Scientist: The target is a lipocalin-like domain-containing protein from Flavobacteriaceae: MNKKLTLLFSIIILLSCNGIKKERNIDGNWYSSSLIKLENGEIDYAEIFIKNDTVHICSEYVLMMFPRNIILEKDSLFFFSKMDSNFKGNILTQTKNSFELGIDNEHKRIYYKLENVKNLESLINEEITEKEFYFEFNERRINRYEKLGIKN

The starting design is a 65-residue minibinder: SLDDALAEQAAIDKEGEALLRRLEALEAAGDPEDAEEIRQLEERIADLEFDFQVSWQKIRAELKQ

Computed backbone of the complex, before any changes:
């Protein structure tokens, strides 16, 4: 076997491994909002904290169940167990500062890295009070609405 | 007060968690005889989601002050 064939085979193997070896790590503090107004004229703003196969969620439109067990199997995210009814979406795209969770490019939610320290992690670790967290959460929600050109 | 609004939301959230965990257990069991209990759980969860959204309106009002 000549060097050109060996090199090409090696390149193909490496490309295949890159597509297979995705160990998704979505740990961290994230925020998200819908780009489309809800029926009541608001957007769906949420913050989450993921660590140790657990998610904490603060959202105005989803019951806050602290903590929720999660299962991330390859790209598929489930709450509690791998039943179809617990499926929350696929991770479609991931960067250092964002990931997209959904069914396809038209039915997805984008989570952005939340750099602010007064976040769910700080609340859970008792580094800030509930009042401090909710004040900061609401200020960030308002600021997000303003950046999207949406009045509260 | 803000303390009262937060306590109300926490109570709603606690009940919601219990109902969602019960619903998951029944769905995992897959017993057709649980269909009515599943329907009742889904109805109660929907009622709690409404109360949860209302609780946020109270919290936002308190945060303005």
């Amino acid at each position: 076997m000549n060097k050109k064939l060996t090199l090409l085979f090696s390149i193909i193997i490496l490309l295949s491994c890159n597509g297979i070896k995705k160990e998704r790590n979505i740990d961290g503090n994230w925020y998200s909002s819908s780009l489309i107004k809800l029926e009541n004229g608001e957007i769906d703003y949420a913050e989450i904290f993921i660590k140790n196969d657990t998610v904490h969620i603060c959202s105005e439109y989803v019951l806050m169940m602290f903590p929720r067990n999660i299962i991330l199997e390859k790209d598929s995210l489930f709450f509690f167990s791998k039943m179809d009814s617990n499926f929350k979406g696929n991770i479609l795209t991931q960067t250092k500062n964002s990931f997209e969770l959904g069914i396809d490019n038209e039915h997805k939610r984008i989570y952005y890295k939340l750099e602010n320290v007064k976040n769910l992690e700080s609340l859970i670790n008792e580094e800030i009070t509930e009042k401090e967290f909710y004040f900061e959460f609401n200020e960030r929600r308002i600021n997000r609405y303003e950046k999207l050109g949406i009045k509260n | 007060s803000l303390d009262d609004a937060l306590a109300e939301q926490a109570a709603i959230d606690k009940e919601g968690e219990a109902l969602l965990r019960r619903l998951e257990a029944l769905e995992a069991a897959g017993d057709p005889e649980d269909a009515e209990e599943i329907r009742q759980l889904e109805e109660r969860i929907a009622d709690l989601e409404f109360d949860f959204q209302v609780s946020w309106q109270k919290i936002r009002a308190e945060l303005k002050q």

How does it sit?

Colleague: All structures and outcomes here are computed predictions, not assay measurements. Two binder helices lie against the target's Glu60–Pro67 loop and the helix bearing Tyr134. The binder's Phe52 and Trp56 meet the loop, while its Leu6, Gln9, Ile59 and Leu63 surround that tyrosine.

Scientist: What does E24R/R60K do to the binder?

Colleague: Glu24 touches target Phe80, and Arg60 forms salt bridges with target Glu42 and Glu60. The design ranks lower than the start, our reference. It has no reliable placement, so contacts cannot explain why.

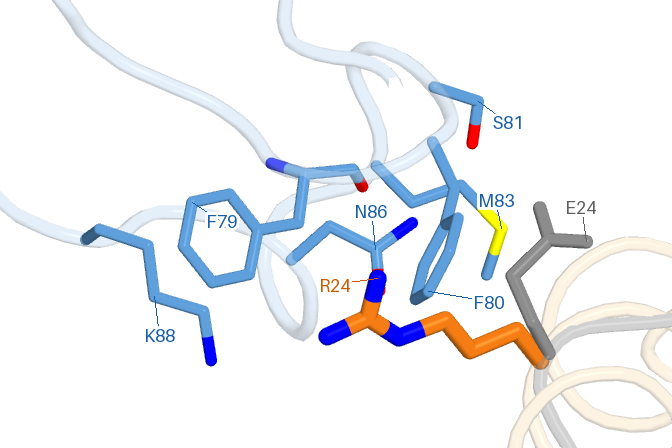
E24R near target Phe80, overlaid on the earlier pose, with the old side chain gray, the new orange and target residues blue. These views use one predicted model apiece and draw its polar contacts as dashes; the text follows the consensus of the predictions, so the two can differ.

Scientist: And E24K/F52W?

Colleague: Besides Glu24, this replaces Phe52, which rests on target Val62, Leu63 and Met64. A weaker binder is expected. Its position is uncertain, though tryptophan might crowd the loop.

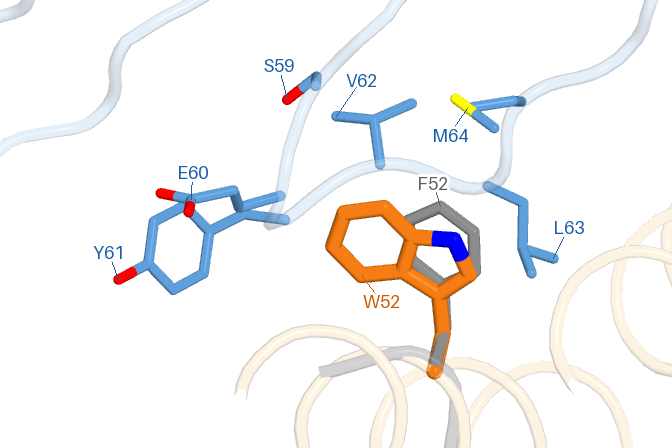
F52W overlaid on the earlier pose beside target Val62, Leu63 and Met64.

Scientist: What about D13S/L63Y?

Colleague: Asp13 hydrogen-bonds to the target's Met64 backbone and touches Met65; binder Leu63 meets target Tyr134, Phe135 and Asn138. The pair is computed to be unfavorable, with no dependable structure to interpret.

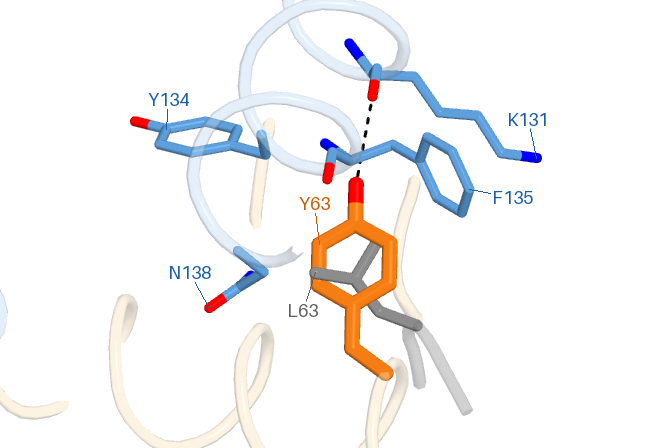
L63Y beside target Tyr134, Phe135 and Asn138.

Scientist: How does D13K/K58D fare?

Colleague: Asp13 has that backbone bond, while Lys58 has no lasting target contact. This ranks far higher and becomes the reference. Lys13 lies against target Met65, and Asp58 stays unengaged. The binder shifts, pairing its Glu27 with target Lys82 and bringing its Glu42 and Gln53 against target Met83 and Val62, respectively. Reseating may explain the gain, but neither change can be credited alone.

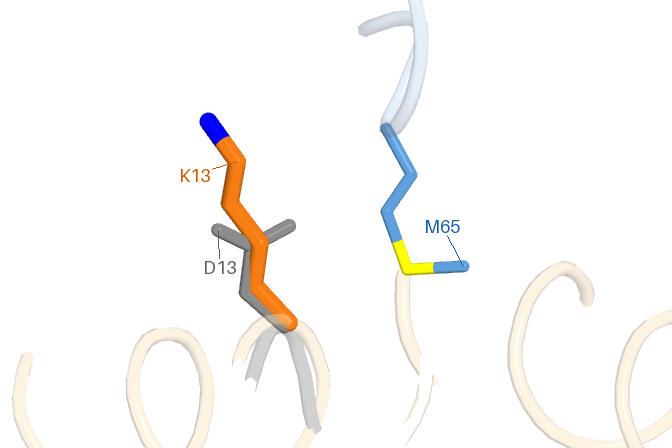
D13K beside target Met65, with the old binder overlaid on the new pose.

Scientist: And K13S/R60K?

Colleague: Lys13 touches target Met65; Arg60 bridges target Glu42 and Glu60 and bonds to the latter's backbone. The design is expected to be a much weaker binder. Ser13 bonds to the target's Met64 backbone, and Lys60 keeps both bridges without the backbone bond. That loss may matter, as may a shift undoing the contacts just gained.

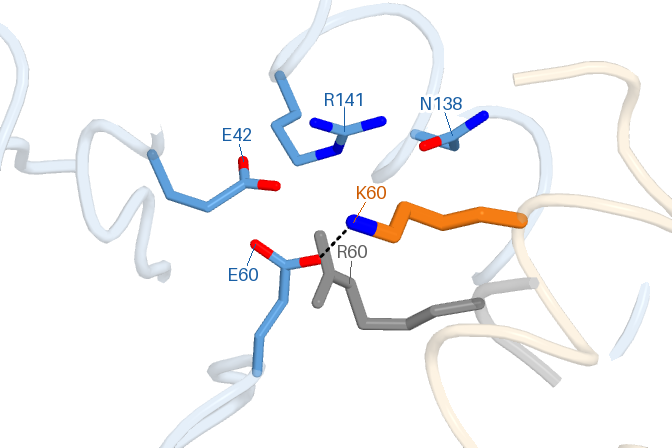
R60K among target Glu42, Glu60 and Arg141.

Scientist: What happens with D3W/Q9L?

Colleague: Asp3 pairs with target Lys131, and Gln9 hydrogen-bonds to target Tyr134. This is computed to be strongly unfavorable. Both replacements still touch those partners, and Leu9 adds target Leu63, suggesting that nonpolar contact cannot repay the lost polar bonds.

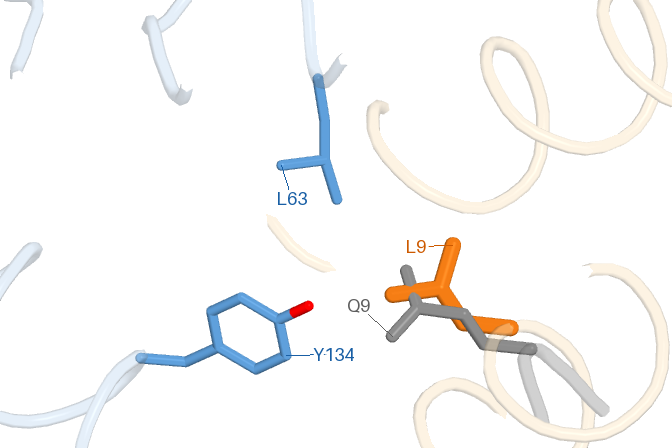
Q9L beside target Leu63 and Tyr134.

Scientist: And E24L/E49K?

Colleague: Glu24 grazes target Lys82; Glu49 touches target Met65 and pairs with Arg68. The design ranks far lower. In a shifted pose, Leu24 has no steady partner and Lys49 meets target Leu63. Reversing the charge that complemented Arg68 plausibly contributes.

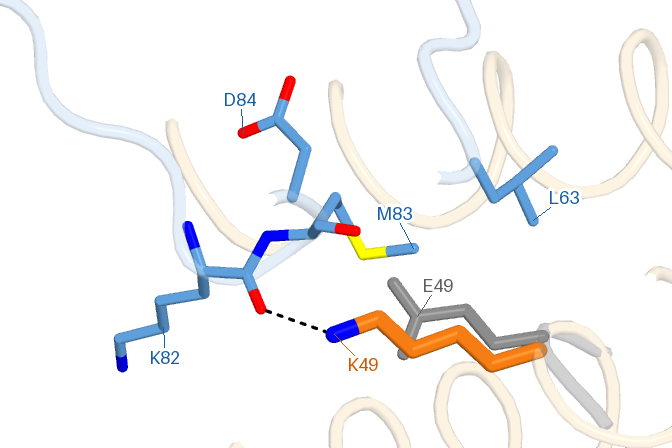
E49K with target Leu63 and Lys82, the old binder overlaid on the new pose.

Scientist: What of L20D/E24W?

Colleague: Leu20 leans on target Phe66 and Lys82, the lysine Glu24 grazes. A much weaker binder is expected. Asp20 pairs with target Arg68 and Trp24 reaches target Phe80, but the binder moves, losing its bridge to target Lys82 and contact with Met83. The exchange apparently costs more than it returns.

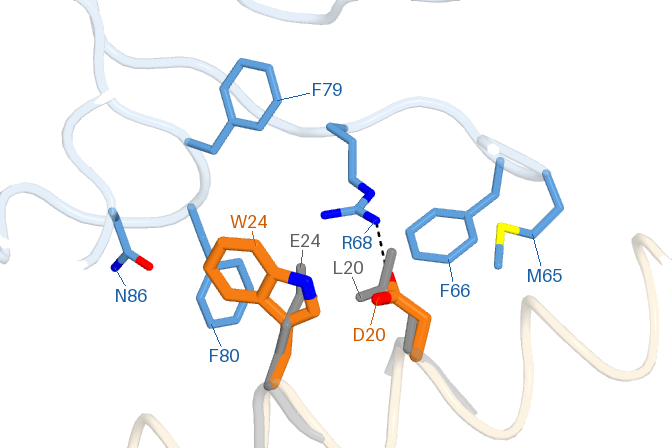
L20D/E24W near target Phe66, Arg68 and Phe80, the old binder overlaid on the new pose.

Scientist: And D3S/E27N?

Colleague: Asp3 and Glu27 pair with target Lys131 and Lys82, respectively. The changes are computed to be highly unfavorable. No trustworthy pose emerges, perhaps because neutral side chains remove widely spaced charge anchors.

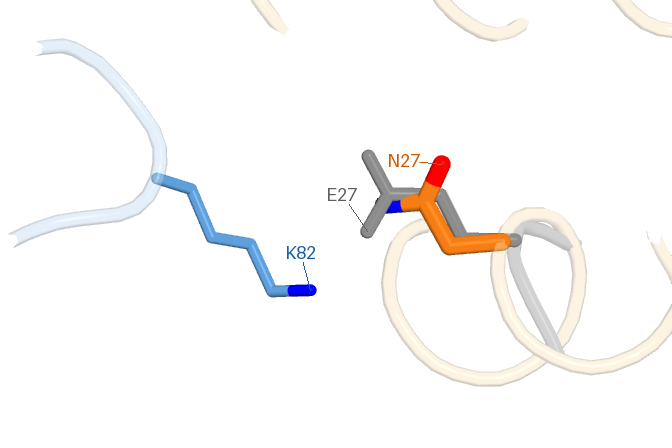
E27N overlaid on the earlier pose beside target Lys82.

Scientist: How about E17F/L20E?

Colleague: Glu17 only brushes target Phe66, on which Leu20 rests. This ranks much lower. Phe17 covers target Met65 and Phe66, while Glu20 pairs with target Arg68. As with Asp20, the binder shifts and loses the Lys82 bridge, so an acid here may pull it out of place.

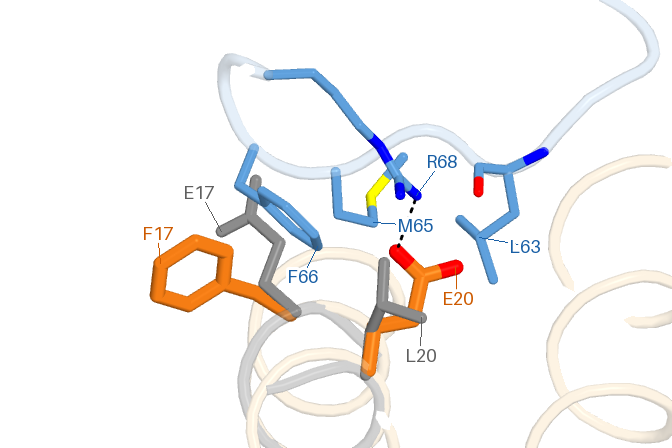
E17F/L20E near target Met65, Phe66 and Arg68, the old binder overlaid on the new pose.

Scientist: And L6M/L63Y?

Colleague: Leu6 touches target Lys131 and Tyr134; binder Leu63 meets target Tyr134, Phe135 and Asn138. The design ranks lower. Those contacts persist, Met6 adds target Glu130, and Tyr63 bonds to the target's Phe135 backbone. Gln9 loses its packing against Tyr134, but the contacts offer no clear explanation.

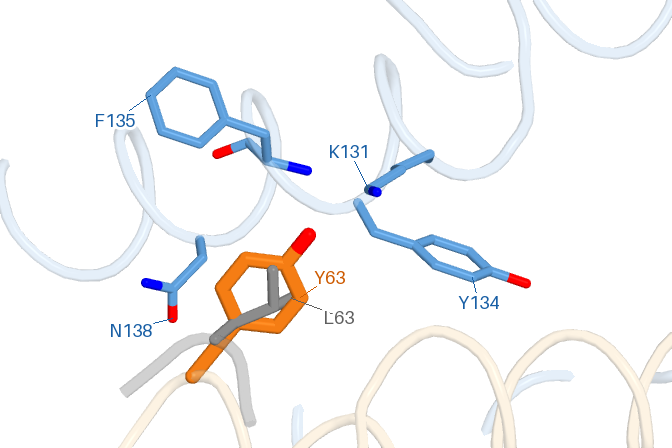
L63Y with target Lys131, Tyr134, Phe135 and Asn138.

Scientist: What does E42D/I59Y do?

Colleague: Binder Glu42 touches target Met83, and Ile59 sits against target Tyr134. This is expected to be a far weaker binder. Its placement is unresolved; aspartate might fall short, or the new ring might crowd Tyr134.

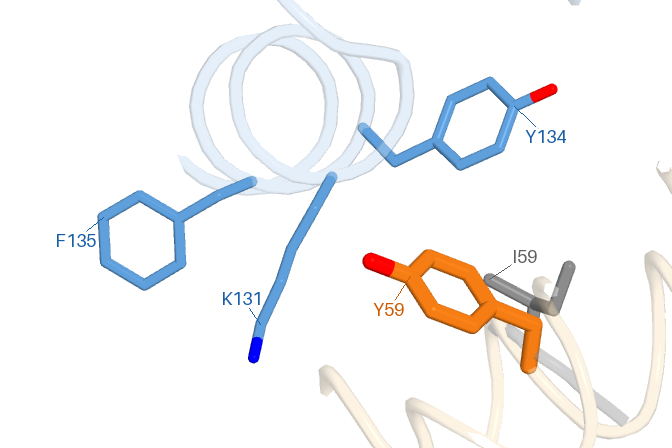
I59Y near target Lys131, Tyr134 and Phe135.

Scientist: And E17Y/F52Y?

Colleague: Glu17 brushes target Phe66, and Phe52 lies on target Leu63 and Met65. The pair is computed to be favorable and becomes the reference. Tyr17 meets Phe66 and hydrogen-bonds to the Met65 backbone, while Tyr52 adds target Met64. Binder Ile45 and Glu49 also reach Phe66, and Lys13 pairs with target Glu130. Fuller coverage of the loop probably helps, though neither tyrosine is tested alone.

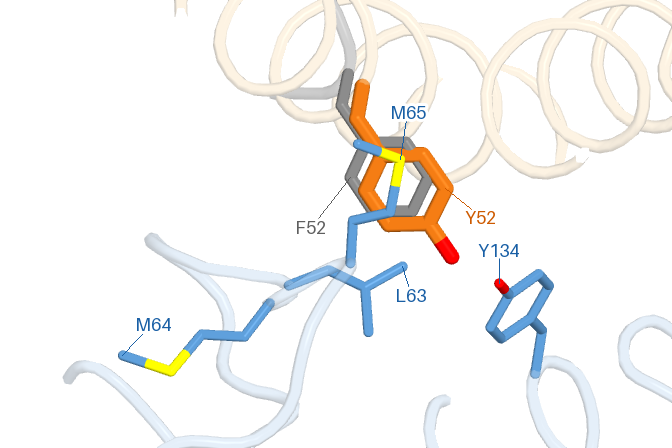
F52Y beside target Leu63, Met64 and Met65.

Scientist: What happens with L2Y/I59P?

Colleague: Leu2 rests against target Phe135, and Ile59 against target Tyr134. A far weaker binder is expected. The design cannot be placed reliably, so its contacts are unknown. Proline may distort the helix carrying binder Trp56 and Arg60, though Tyr2 could also contribute.

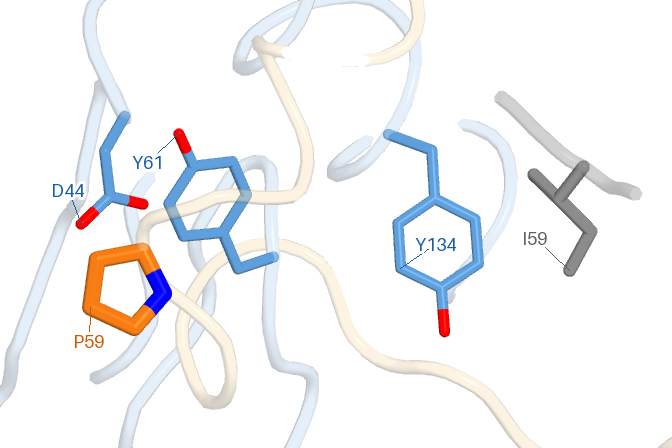
I59P overlaid on the earlier pose near target Asp44, Tyr61 and Tyr134.

Scientist: What about E27R/W56Y?

Colleague: Glu27 pairs with target Lys82. Trp56 nestles among target Cys58, Val62, Leu63, Tyr134 and Phe137, bonding to the Ser59 backbone. The design ranks far lower. Arg27 touches Lys82 without a salt bridge, and Tyr56 keeps the backbone bond but misses Phe137. Like charges and a smaller ring could both hurt.

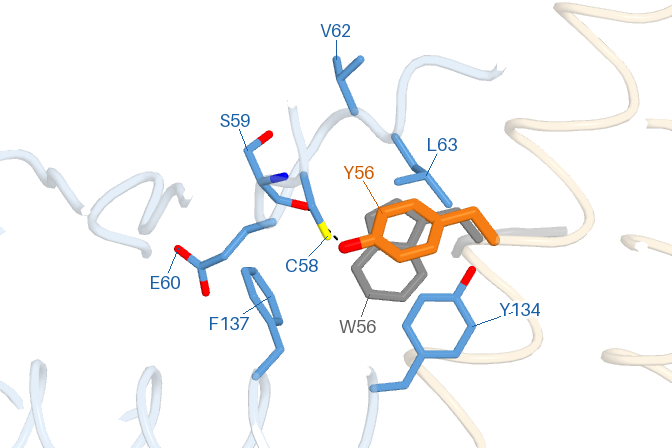
W56Y among target Cys58, Ser59, Tyr134 and Phe137.

Scientist: And Y52F/W56F?

Colleague: Tyr52 spans target Leu63 to Met65, and Trp56 fills that pocket. This is computed to be strongly unfavorable. Phe52 loses target Met64, while Phe56 loses target Phe137 and the Ser59 bond. Phenylalanine is smaller than tryptophan and its ring lacks a hydrogen-bond donor, which likely contributes.

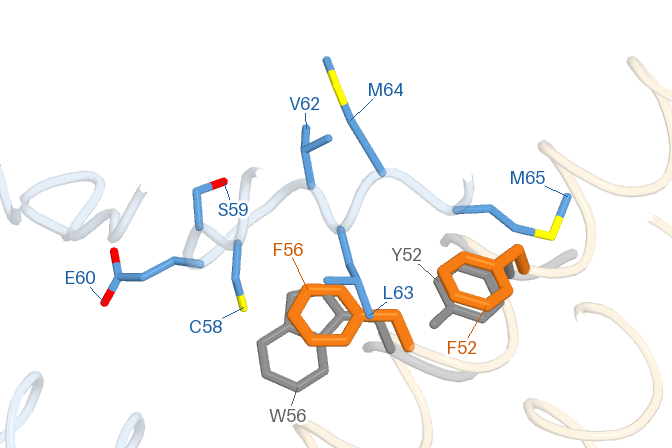
Y52F/W56F beside target Cys58, Ser59, Leu63, Met64 and Met65.

Scientist: How does Q9R/Q53N fare?

Colleague: Gln9 bonds to target Tyr134; Gln53 touches target Val62 and bonds to the target's Leu63 backbone. A much weaker binder is expected. Arg9 pairs with target Glu130, which Lys13 loses, and Asn53 bonds to the target's Met65 backbone instead. Leu6 and Trp56 lose target Tyr134 and Phe137, respectively, so the new bonds may come at the expense of packing.

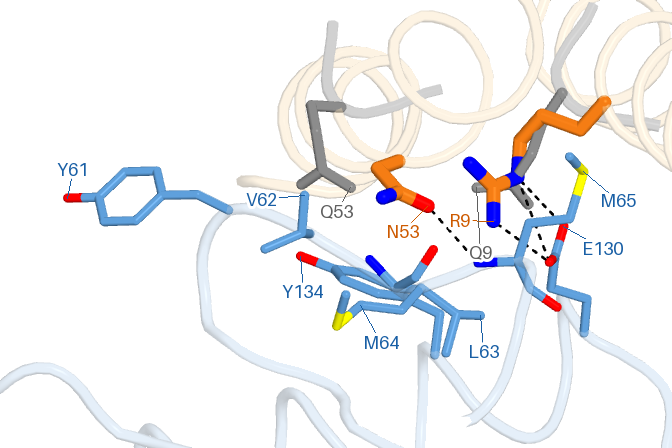
Q9R/Q53N near target Val62, Met65, Glu130 and Tyr134.

Scientist: And K13N/R60K?

Colleague: Lys13 meets target Met65 and Glu130, while Arg60 bridges target Glu42 and Glu60. This ranks much lower. Asn13 touches target Phe66 instead, Lys60 keeps the Glu60 bridge alone, and Tyr17 and Gln53 lose their bonds to the target backbone. A thinner polar network is the likely cause.

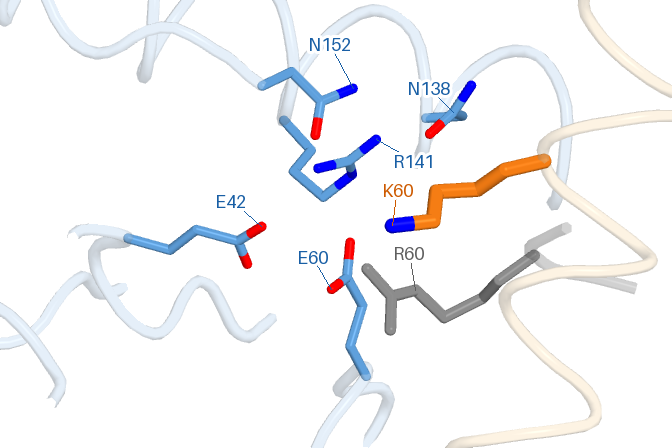
R60K near target Glu42, Glu60 and Arg141.

Scientist: Which design is best overall?

Colleague: The one carrying D13K/E17Y/F52Y/K58D, which ranks far higher than the start and has a confidently predicted interface: SLDDALAEQAAIKKEGYALLRRLEALEAAGDPEDAEEIRQLEERIADLEFDYQVSWQDIRAELKQ

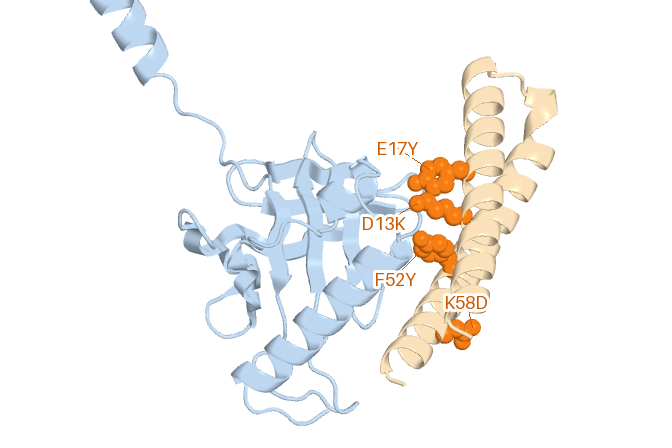
The final complex, with the target pale blue, the binder pale orange and changed side chains as orange spheres.

Scientist: What does this target want from a binder?

Colleague: The predictions favor Trp56 in the pocket, Tyr17, Leu20 and Tyr52 along the target's hydrophobic loop, and aliphatic binder residues at 6, 59 and 63 around target Tyr134. Gln9 and Gln53 supply hydrogen bonds. Charges complete the fit: binder acids at 3, 27 and 49 face target Lys131, Lys82 and Arg68, Lys13 faces target Glu130, and Arg60 faces target Glu42 and Glu60. The predictions disfavor designs that remove those charges, put an acid at 20, shrink the ring at 56, place tyrosine or proline at 59, or use lysine at 60. Because the changes come in pairs, each single-position preference remains an inference.